The target was a bacterial toxin: MAFYWNEDKNKQLKNQRAISFERIVVAIEEGHLIDVFENPNKEKYQNQLIMIVDIDGYAVCVPCVKEDNGDYFLKTLFPSRKYTKVYDLGGNK

The starting antibody Fv, numbered sequentially along each chain: VH: QITLKESGPTLVKPTQTLTLTCTVSGFSLTSYHVNWIRQPPGKALEWLGVILILGYKEYNAAFMSRLTITKDNSKNQVVLTMNNMDPVDTATYYCARAYTRYFNSALDYWGQGTLVTVSS VL: DIQMTQSPSSLSASVGDRVTITCKASQDVYNYLAWYQQKPGKAPKLLIYDATSLHTGVPDRFSGSGYGTDFTFTISSLQPEDIATYFCQQNYFLTSTFGQGTKLEIK

Predicted complex (target, then binder):
Amino acid sequence: MAFYWNEDKNKQLKNQRAISFERIVVAIEEGHLIDVFENPNKEKYQNQLIMIVDIDGYAVCVPCVKEDNGDYFLKTLFPSRKYTKVYDLGGNK
Amino acid sequence: QITLKESGPTLVKPTQTLTLTCTVSGFSLTSYHVNWIRQPPGKALEWLGVILILGYKEYNAAFMSRLTITKDNSKNQVVLTMNNMDPVDTATYYCARAYTRYFNSALDYWGQGTLVTVSS
Amino acid sequence: DIQMTQSPSSLSASVGDRVTITCKASQDVYNYLAWYQQKPGKAPKLLIYDATSLHTGVPDRFSGSGYGTDFTFTISSLQPEDIATYFCQQNYFLTSTFGQGTKLEIK
Repeated sequence: MAFYWNEDKNKQLKNQRAISFERIVVAIEEGHLIDVFENPNKEKYQNQLIMIVDIDGYAVCVPCVKEDNGDYFLKTLFPSRKYTKVYDLGGNK
Repeated sequence: QITLKESGPTLVKPTQTLTLTCTVSGFSLTSYHVNWIRQPPGKALEWLGVILILGYKEYNAAFMSRLTITKDNSKNQVVLTMNNMDPVDTATYYCARAYTRYFNSALDYWGQGTLVTVSS
Repeated sequence: DIQMTQSPSSLSASVGDRVTITCKASQDVYNYLAWYQQKPGKAPKLLIYDATSLHTGVPDRFSGSGYGTDFTFTISSLQPEDIATYFCQQNYFLTSTFGQGTKLEIK
């Protein structure tokens, strides 16, 4: 099982949010994956999962697709104030 | 007191569907993942699957075509359903709690288990 | 699927002996490896989590080591009450796998 992504998107995320897909993979390795759910917008995002990852006390949502070979394609990421509260993560400020 | 207890039929005929209920106490299903494990007599533990806090399920690939895990948070119940039972499915079935809210955690509390026998 | 290969399948030792059991993972599971003790007719009992951390109430003669793919469980001085079957379990990502178990007997 491996994680992969579009590198142009990764560069964009580094510029816009200061978070990379490599940072997500490190957080998963550190045991900070909290939960997974199916994207509720099934009409637009059929077969898309959302991983919720704890990055330094903030919930980061990671839309991804599980491939037939068991690998995960990471599509994007965004911090979530909603899920930070839901899981009572506290933030590192 | 953290407890888990499996309940359901102890004898099932081949081709029938097994339904087992895990009733939990001393913790919330909104805070911990719950796993199902089985053990055929005299054999190794086999992980069957997990239900996560928000209800996402993951199953052992060998069983996923006939296995369903559901839960009811308000009733403190996690339910295992396994279709098309066969005598090789004779085993003790356990439910167990993950140690933390992170899914990478070990199973710190187990039910006592229930032996399910599949025979004519 | 991540396979766990546990060795040996059975082991005989005397009271006071040092006992060592190994597990090998088919791919990197980091430190997400647990060890369980199971006595006949009973549910498994967690001994070690995160490869090296002792669960509450577990005697300190039990220890674990390893990272990645190769893991070791040790009983420093075997006691009569340690007769049991021991299992490793990986729990790295979404799915879990148990080793085949090691049946420990006293000579």

All structures and binding outcomes here were predicted by computation, and none was measured.

## Light-chain Phe93Ser

The first mutant put serine in place of CDR-L3 Phe93, which nestled among the target's Met1, Phe3, Ile28, Leu33, Met51 and Tyr72. The mutation was predicted to impair binding, so the starting design remained the incumbent. The serine could not be placed reliably, but it was presumably too small and polar for this hydrophobic patch.

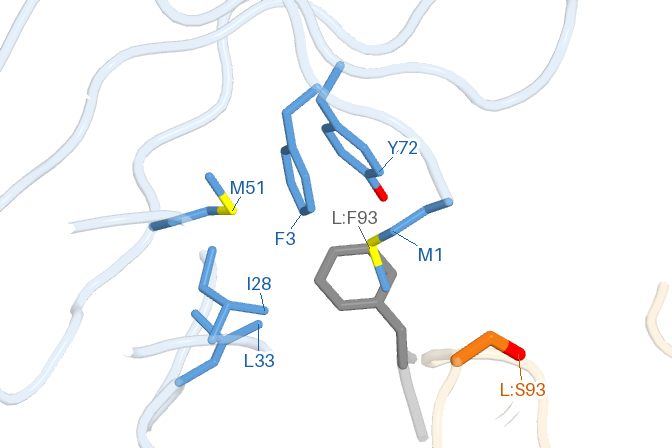
Light-chain Phe93Ser, with the old side chain gray, the new one orange, and target Met1, Phe3, Ile28, Leu33, Met51 and Tyr72 blue. In every panel, a dashed line is a polar contact in that particular model; the description keeps to bonds found in a majority of the models.

## Heavy-chain His33Ser

His33 in CDR-H1 only grazed target Ile34. The His33Ser mutant was expected to bind less avidly than the incumbent. Its modelled structure was uncertain, and so faint an original contact did not explain the loss.

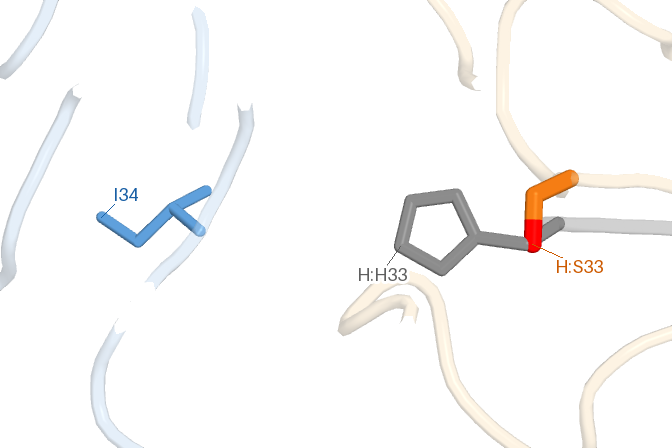
Heavy-chain His33Ser beside target Ile34.

## Light-chain Tyr92Leu

Tyr92 in CDR-L3 rested against target Met1. Carrying Tyr92Leu, the binder was expected to attach less firmly. No dependable geometry emerged, though leucine may have been a poor substitute for the broad, flat face of an aromatic ring.

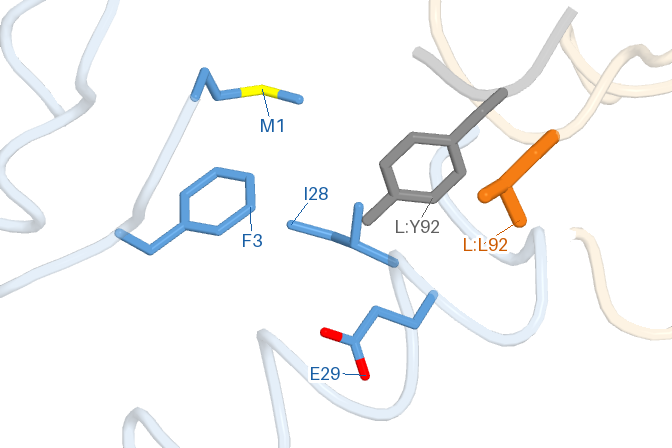
Light-chain Tyr92Leu with target Met1, Phe3, Ile28 and Glu29.

## Heavy-chain Phe103Ala

Phe103 in CDR-H3 lay against target Leu33. According to the prediction, the Phe103Ala mutant bound far better than the incumbent, and it took over that role.

Ala103 still touched Leu33 and now formed a backbone-to-backbone hydrogen bond with it. Light-chain Leu94 also gained contact with target Leu33 and Val36. The bulky ring had probably held the loop away, and a methyl group let the main chains approach closely enough to pair.

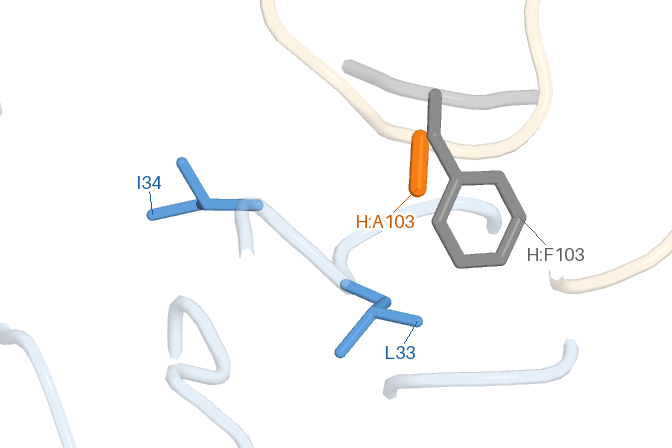
Heavy-chain Phe103Ala with target Leu33 and Ile34.

## Light-chain Tyr30His

Tyr30 in CDR-L1 leaned on Glu29, in a target helix, and hydrogen-bonded to it. Tyr30His made no real difference to predicted binding and was not kept. Histidine preserved the contact without the hydrogen bond, suggesting that the bond contributed little, as is common where water can compete.

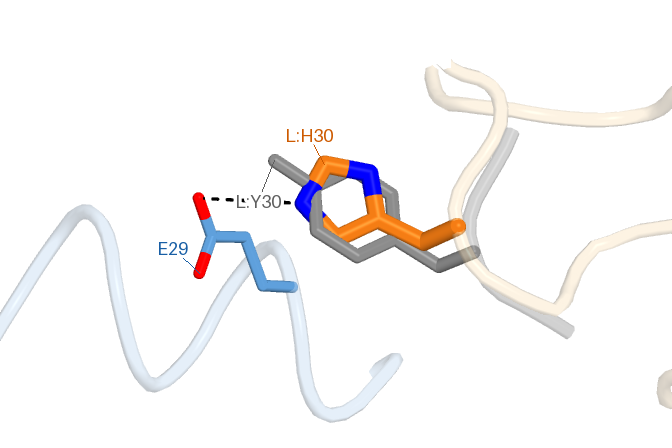
Light-chain Tyr30His beside target Glu29.

## Heavy-chain Ile53Tyr

Ile53 in CDR-H2 touched the target's helical Tyr87. The Ile53Tyr mutant was predicted to bind less avidly than the incumbent. Tyrosine retained that contact and also reached target Asp35, so the contacts alone did not account for the decline. The larger ring may have crowded the aspartate.

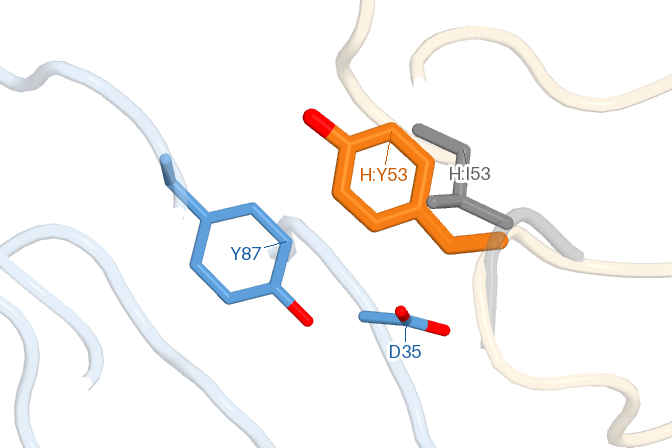
Heavy-chain Ile53Tyr with target Asp35 and Tyr87.

## Heavy-chain Tyr56Thr

Tyr56 in CDR-H2 covered the target's strand residues Val36 and Leu49. With Tyr56Thr, the binder was expected to hold the toxin less firmly than the incumbent did.

Threonine touched target Val36 and Phe37 and hydrogen-bonded to the Val36 backbone, but no longer reached Leu49. Elsewhere, heavy-chain Ile53 gained a backbone hydrogen bond to target Asp35, and heavy-chain Tyr102 met target Gly31. In this background, those gains apparently did not repay the loss of the ring.

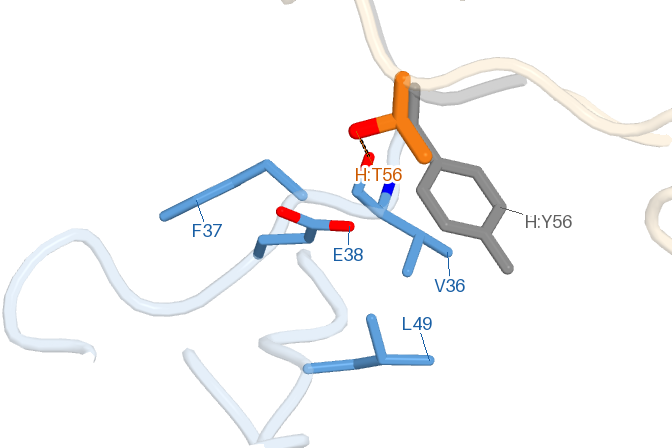
Heavy-chain Tyr56Thr with target Val36, Phe37, Glu38 and Leu49.

## Light-chain Tyr32Arg

Tyr32 in CDR-L1 lay along target Glu29, Glu30 and Gly31, hydrogen-bonding to their backbone. In the prediction, the Tyr32Arg mutant bound far better than the incumbent, and the mutation was carried forward with heavy-chain Phe103Ala.

Arginine touched the same residues without those hydrogen bonds. In the heavy chain, Tyr102 gained contact with target Leu33, Ala103 paired its backbone with that of target Ile34, and Asn104 hydrogen-bonded to the backbone of target Ile28. A positive charge plausibly suited the neighbouring glutamates, although no salt bridge appeared, and closer seating of CDR-H3 may also have helped.

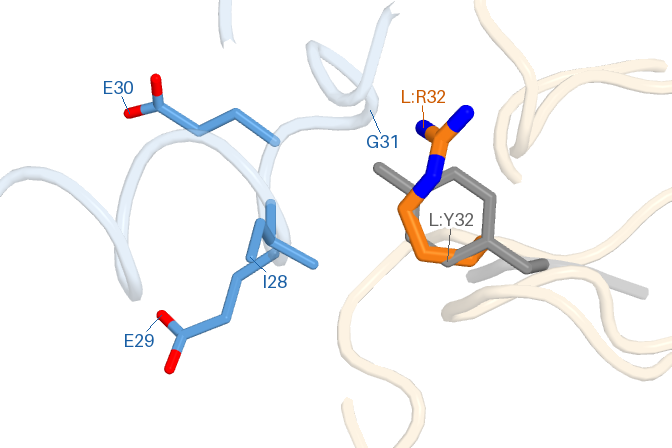
Light-chain Tyr32Arg with target Ile28, Glu29, Glu30 and Gly31.

## Heavy-chain Leu54Ser

Leu54 in CDR-H2 pressed against the target's strand residues Asp35 and Phe37, and its backbone hydrogen-bonded to Asp35. Leu54Ser was predicted to improve binding, and this mutant became the incumbent.

Serine kept the backbone bond and added hydrogen bonds to Asp35 and to the backbone of target Val36. A small hydroxyl side chain seemed to suit these polar groups better than a hydrocarbon, enough to outweigh the loss of the bond between heavy-chain Ala103 and target Ile34.

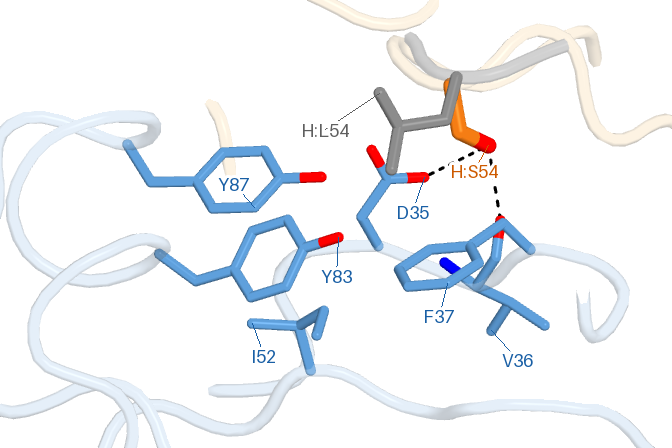
Heavy-chain Leu54Ser with target residues including Asp35, Val36, Phe37 and Tyr87.

## Heavy-chain Tyr56Thr alongside Ser54

Tyr56 now spanned target Val36, Phe37, Glu38 and Leu49. Made in this background, the Tyr56Thr mutant was expected to bind about as well as the incumbent, and it was not retained.

Threonine only hydrogen-bonded to the Val36 backbone. Heavy-chain Glu58 lost its salt bridge to target Lys66 and heavy-chain Leu52 left target Asp35, while heavy-chain Arg101 gained a salt bridge to target Asp88. These shifts may have cancelled out. Given the earlier result, the ring's value appeared to depend on the surrounding sequence.

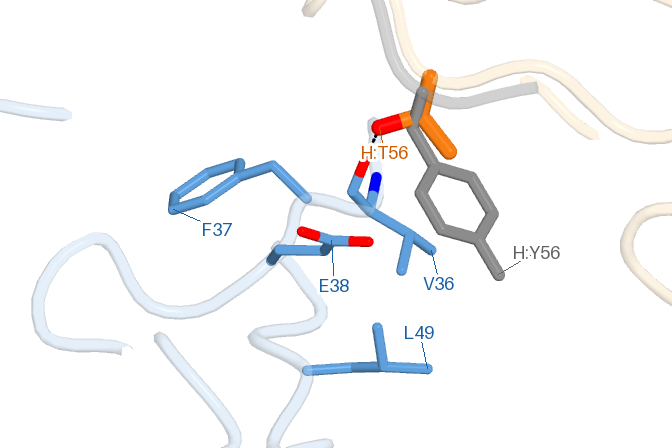
Heavy-chain Tyr56Thr near target Val36, Phe37, Glu38 and Leu49.

## Heavy-chain Ser54His

Ser54 hydrogen-bonded to target Asp35 and the Val36 backbone. Carrying Ser54His, the binder was predicted to attach less firmly. Histidine still bonded to Asp35, added a hydrogen bond to target Tyr87, and lay against both residues and Phe37. It lost the bond to Val36, however, suggesting that polarity was not enough without serine's compact fit.

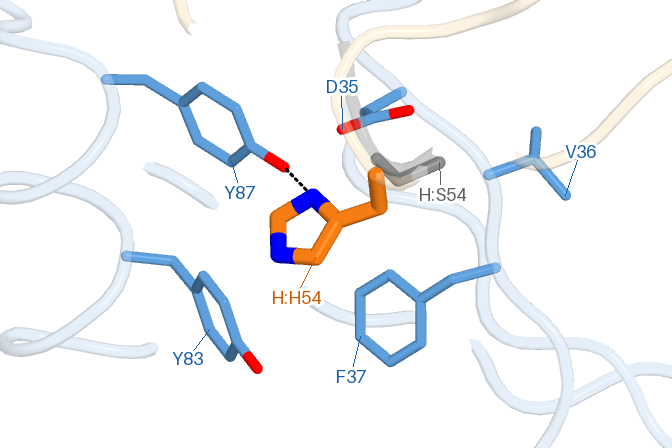
Heavy-chain Ser54His with target Asp35, Val36, Phe37, Tyr83 and Tyr87.

## Heavy-chain Tyr56Trp

Tryptophan replaced Tyr56, which contacted target Val36, Phe37, Glu38 and Leu49. As modelled, the mutant bound much like the incumbent, which stayed. The indole touched only Val36 and Leu49, and the salt bridge from heavy-chain Glu58 to target Lys66 disappeared. Covering the hydrophobic residues may have been sufficient here.

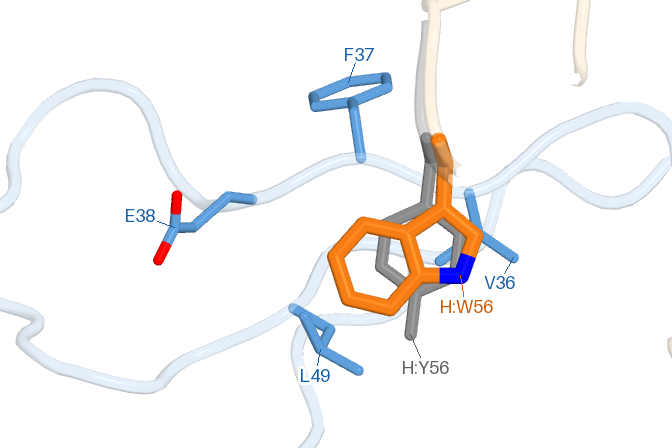
Heavy-chain Tyr56Trp with target Val36, Phe37, Glu38 and Leu49.

## Heavy-chain Arg101Gly

Arg101 in CDR-H3 hydrogen-bonded to the backbone of target Tyr87 and Asp88. Arg101Gly left predicted binding about unchanged and was not adopted. Glycine merely brushed target Ile34. The arginine's bonds may have earned little more than the cost of immobilising a long, flexible side chain.

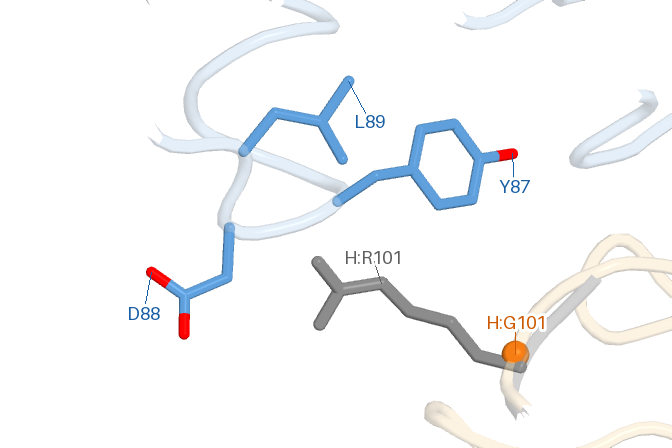
Heavy-chain Arg101Gly with target Tyr87, Asp88 and Leu89.

## Heavy-chain Ser54Val

Valine replaced Ser54, the hydrogen-bonding partner of target Asp35 and Val36. The mutant was predicted to bind far less avidly than the incumbent. Valine kept the backbone bond to Asp35 and touched Asp35 and Phe37, but the hydroxyl's bonds were gone. Like leucine, it put hydrocarbon against a carboxylate, and branching so near the backbone may have worsened the fit.

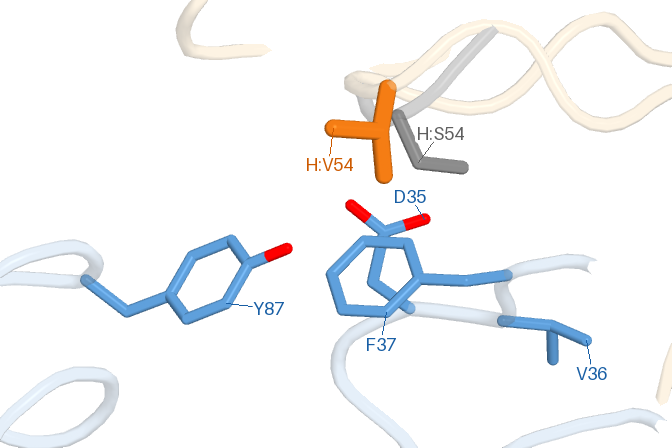
Heavy-chain Ser54Val with target Asp35, Val36, Phe37 and Tyr87.

## Heavy-chain Leu52Ser

Leu52 in CDR-H2 sat against target Asp35 and Val36. With Leu52Ser, the binder was expected to attach less firmly. Serine hydrogen-bonded to Asp35 but gave up leucine's packing. Nonpolar cover for Val36 seemed more valuable at this position than another bond to the aspartate.

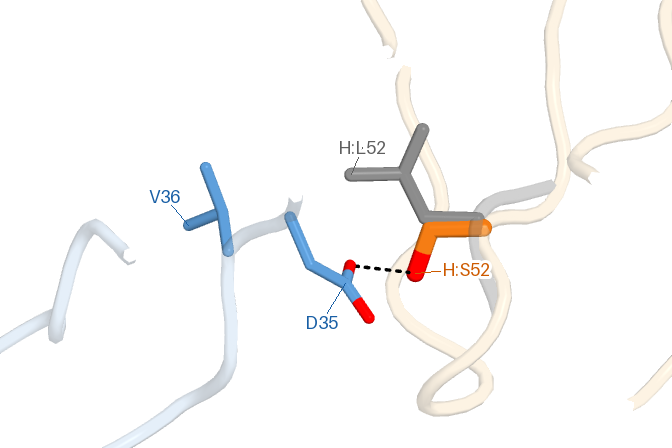
Heavy-chain Leu52Ser with target Asp35 and Val36.

## Light-chain Tyr92Phe

In the incumbent, Tyr92 touched target Met1, Ile28 and Glu29. According to the prediction, the Tyr92Phe mutant bound about equally well, and tyrosine stayed. Phenylalanine kept the same contacts, although light-chain Arg32 lost touch with Glu29. Together with the leucine result, this suggested that the ring mattered more than its hydroxyl.

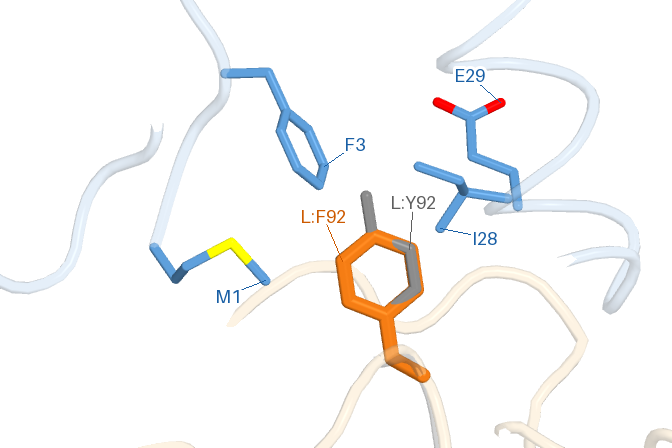
Light-chain Tyr92Phe with target Met1, Phe3, Ile28 and Glu29.

## The resulting design

The best design of the series carried heavy-chain Leu54Ser + heavy-chain Phe103Ala + light-chain Tyr32Arg. Its interface was modelled with confidence, and it was predicted to bind far better than the start.

Its sequence: VH: QITLKESGPTLVKPTQTLTLTCTVSGFSLTSYHVNWIRQPPGKALEWLGVILISGYKEYNAAFMSRLTITKDNSKNQVVLTMNNMDPVDTATYYCARAYTRYANSALDYWGQGTLVTVSS VL: DIQMTQSPSSLSASVGDRVTITCKASQDVYNRLAWYQQKPGKAPKLLIYDATSLHTGVPDRFSGSGYGTDFTFTISSLQPEDIATYFCQQNYFLTSTFGQGTKLEIK

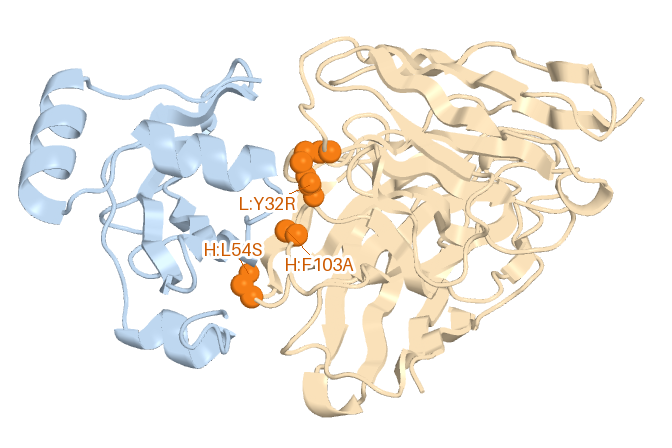
The whole final complex, with the target pale blue, the binder pale orange and the side chains that differ from the start as orange spheres.

## What the predictions favored

The modelled interface centred on the target's stretch from Ile28 to Glu38. Along its strand portion, the predictions favored a small hydrogen-bonding serine at heavy-chain 54 for Asp35 and the Val36 backbone, beside a nonpolar leucine at heavy-chain 52. Near target Leu33 they favored alanine at heavy-chain 103, apparently small enough to let the backbones pair. Arginine at light-chain 32 suited the acidic Glu29 and Glu30, while aromatic rings at light-chain 92 and 93 suited the hydrophobic patch around target Met1 and Ile28.

The predictions argued against nonpolar or bulky residues at heavy-chain 54, large rings at heavy-chain 53 and 103, serine at heavy-chain 33 and 52, and loss of either of those CDR-L3 rings. Heavy-chain 56 was safest as an aromatic, since threonine was tolerated in only one background. Light-chain Tyr30His and heavy-chain Arg101Gly shed hydrogen bonds at little predicted cost, so matching size and chemistry to each site appeared to matter more than accumulating contacts.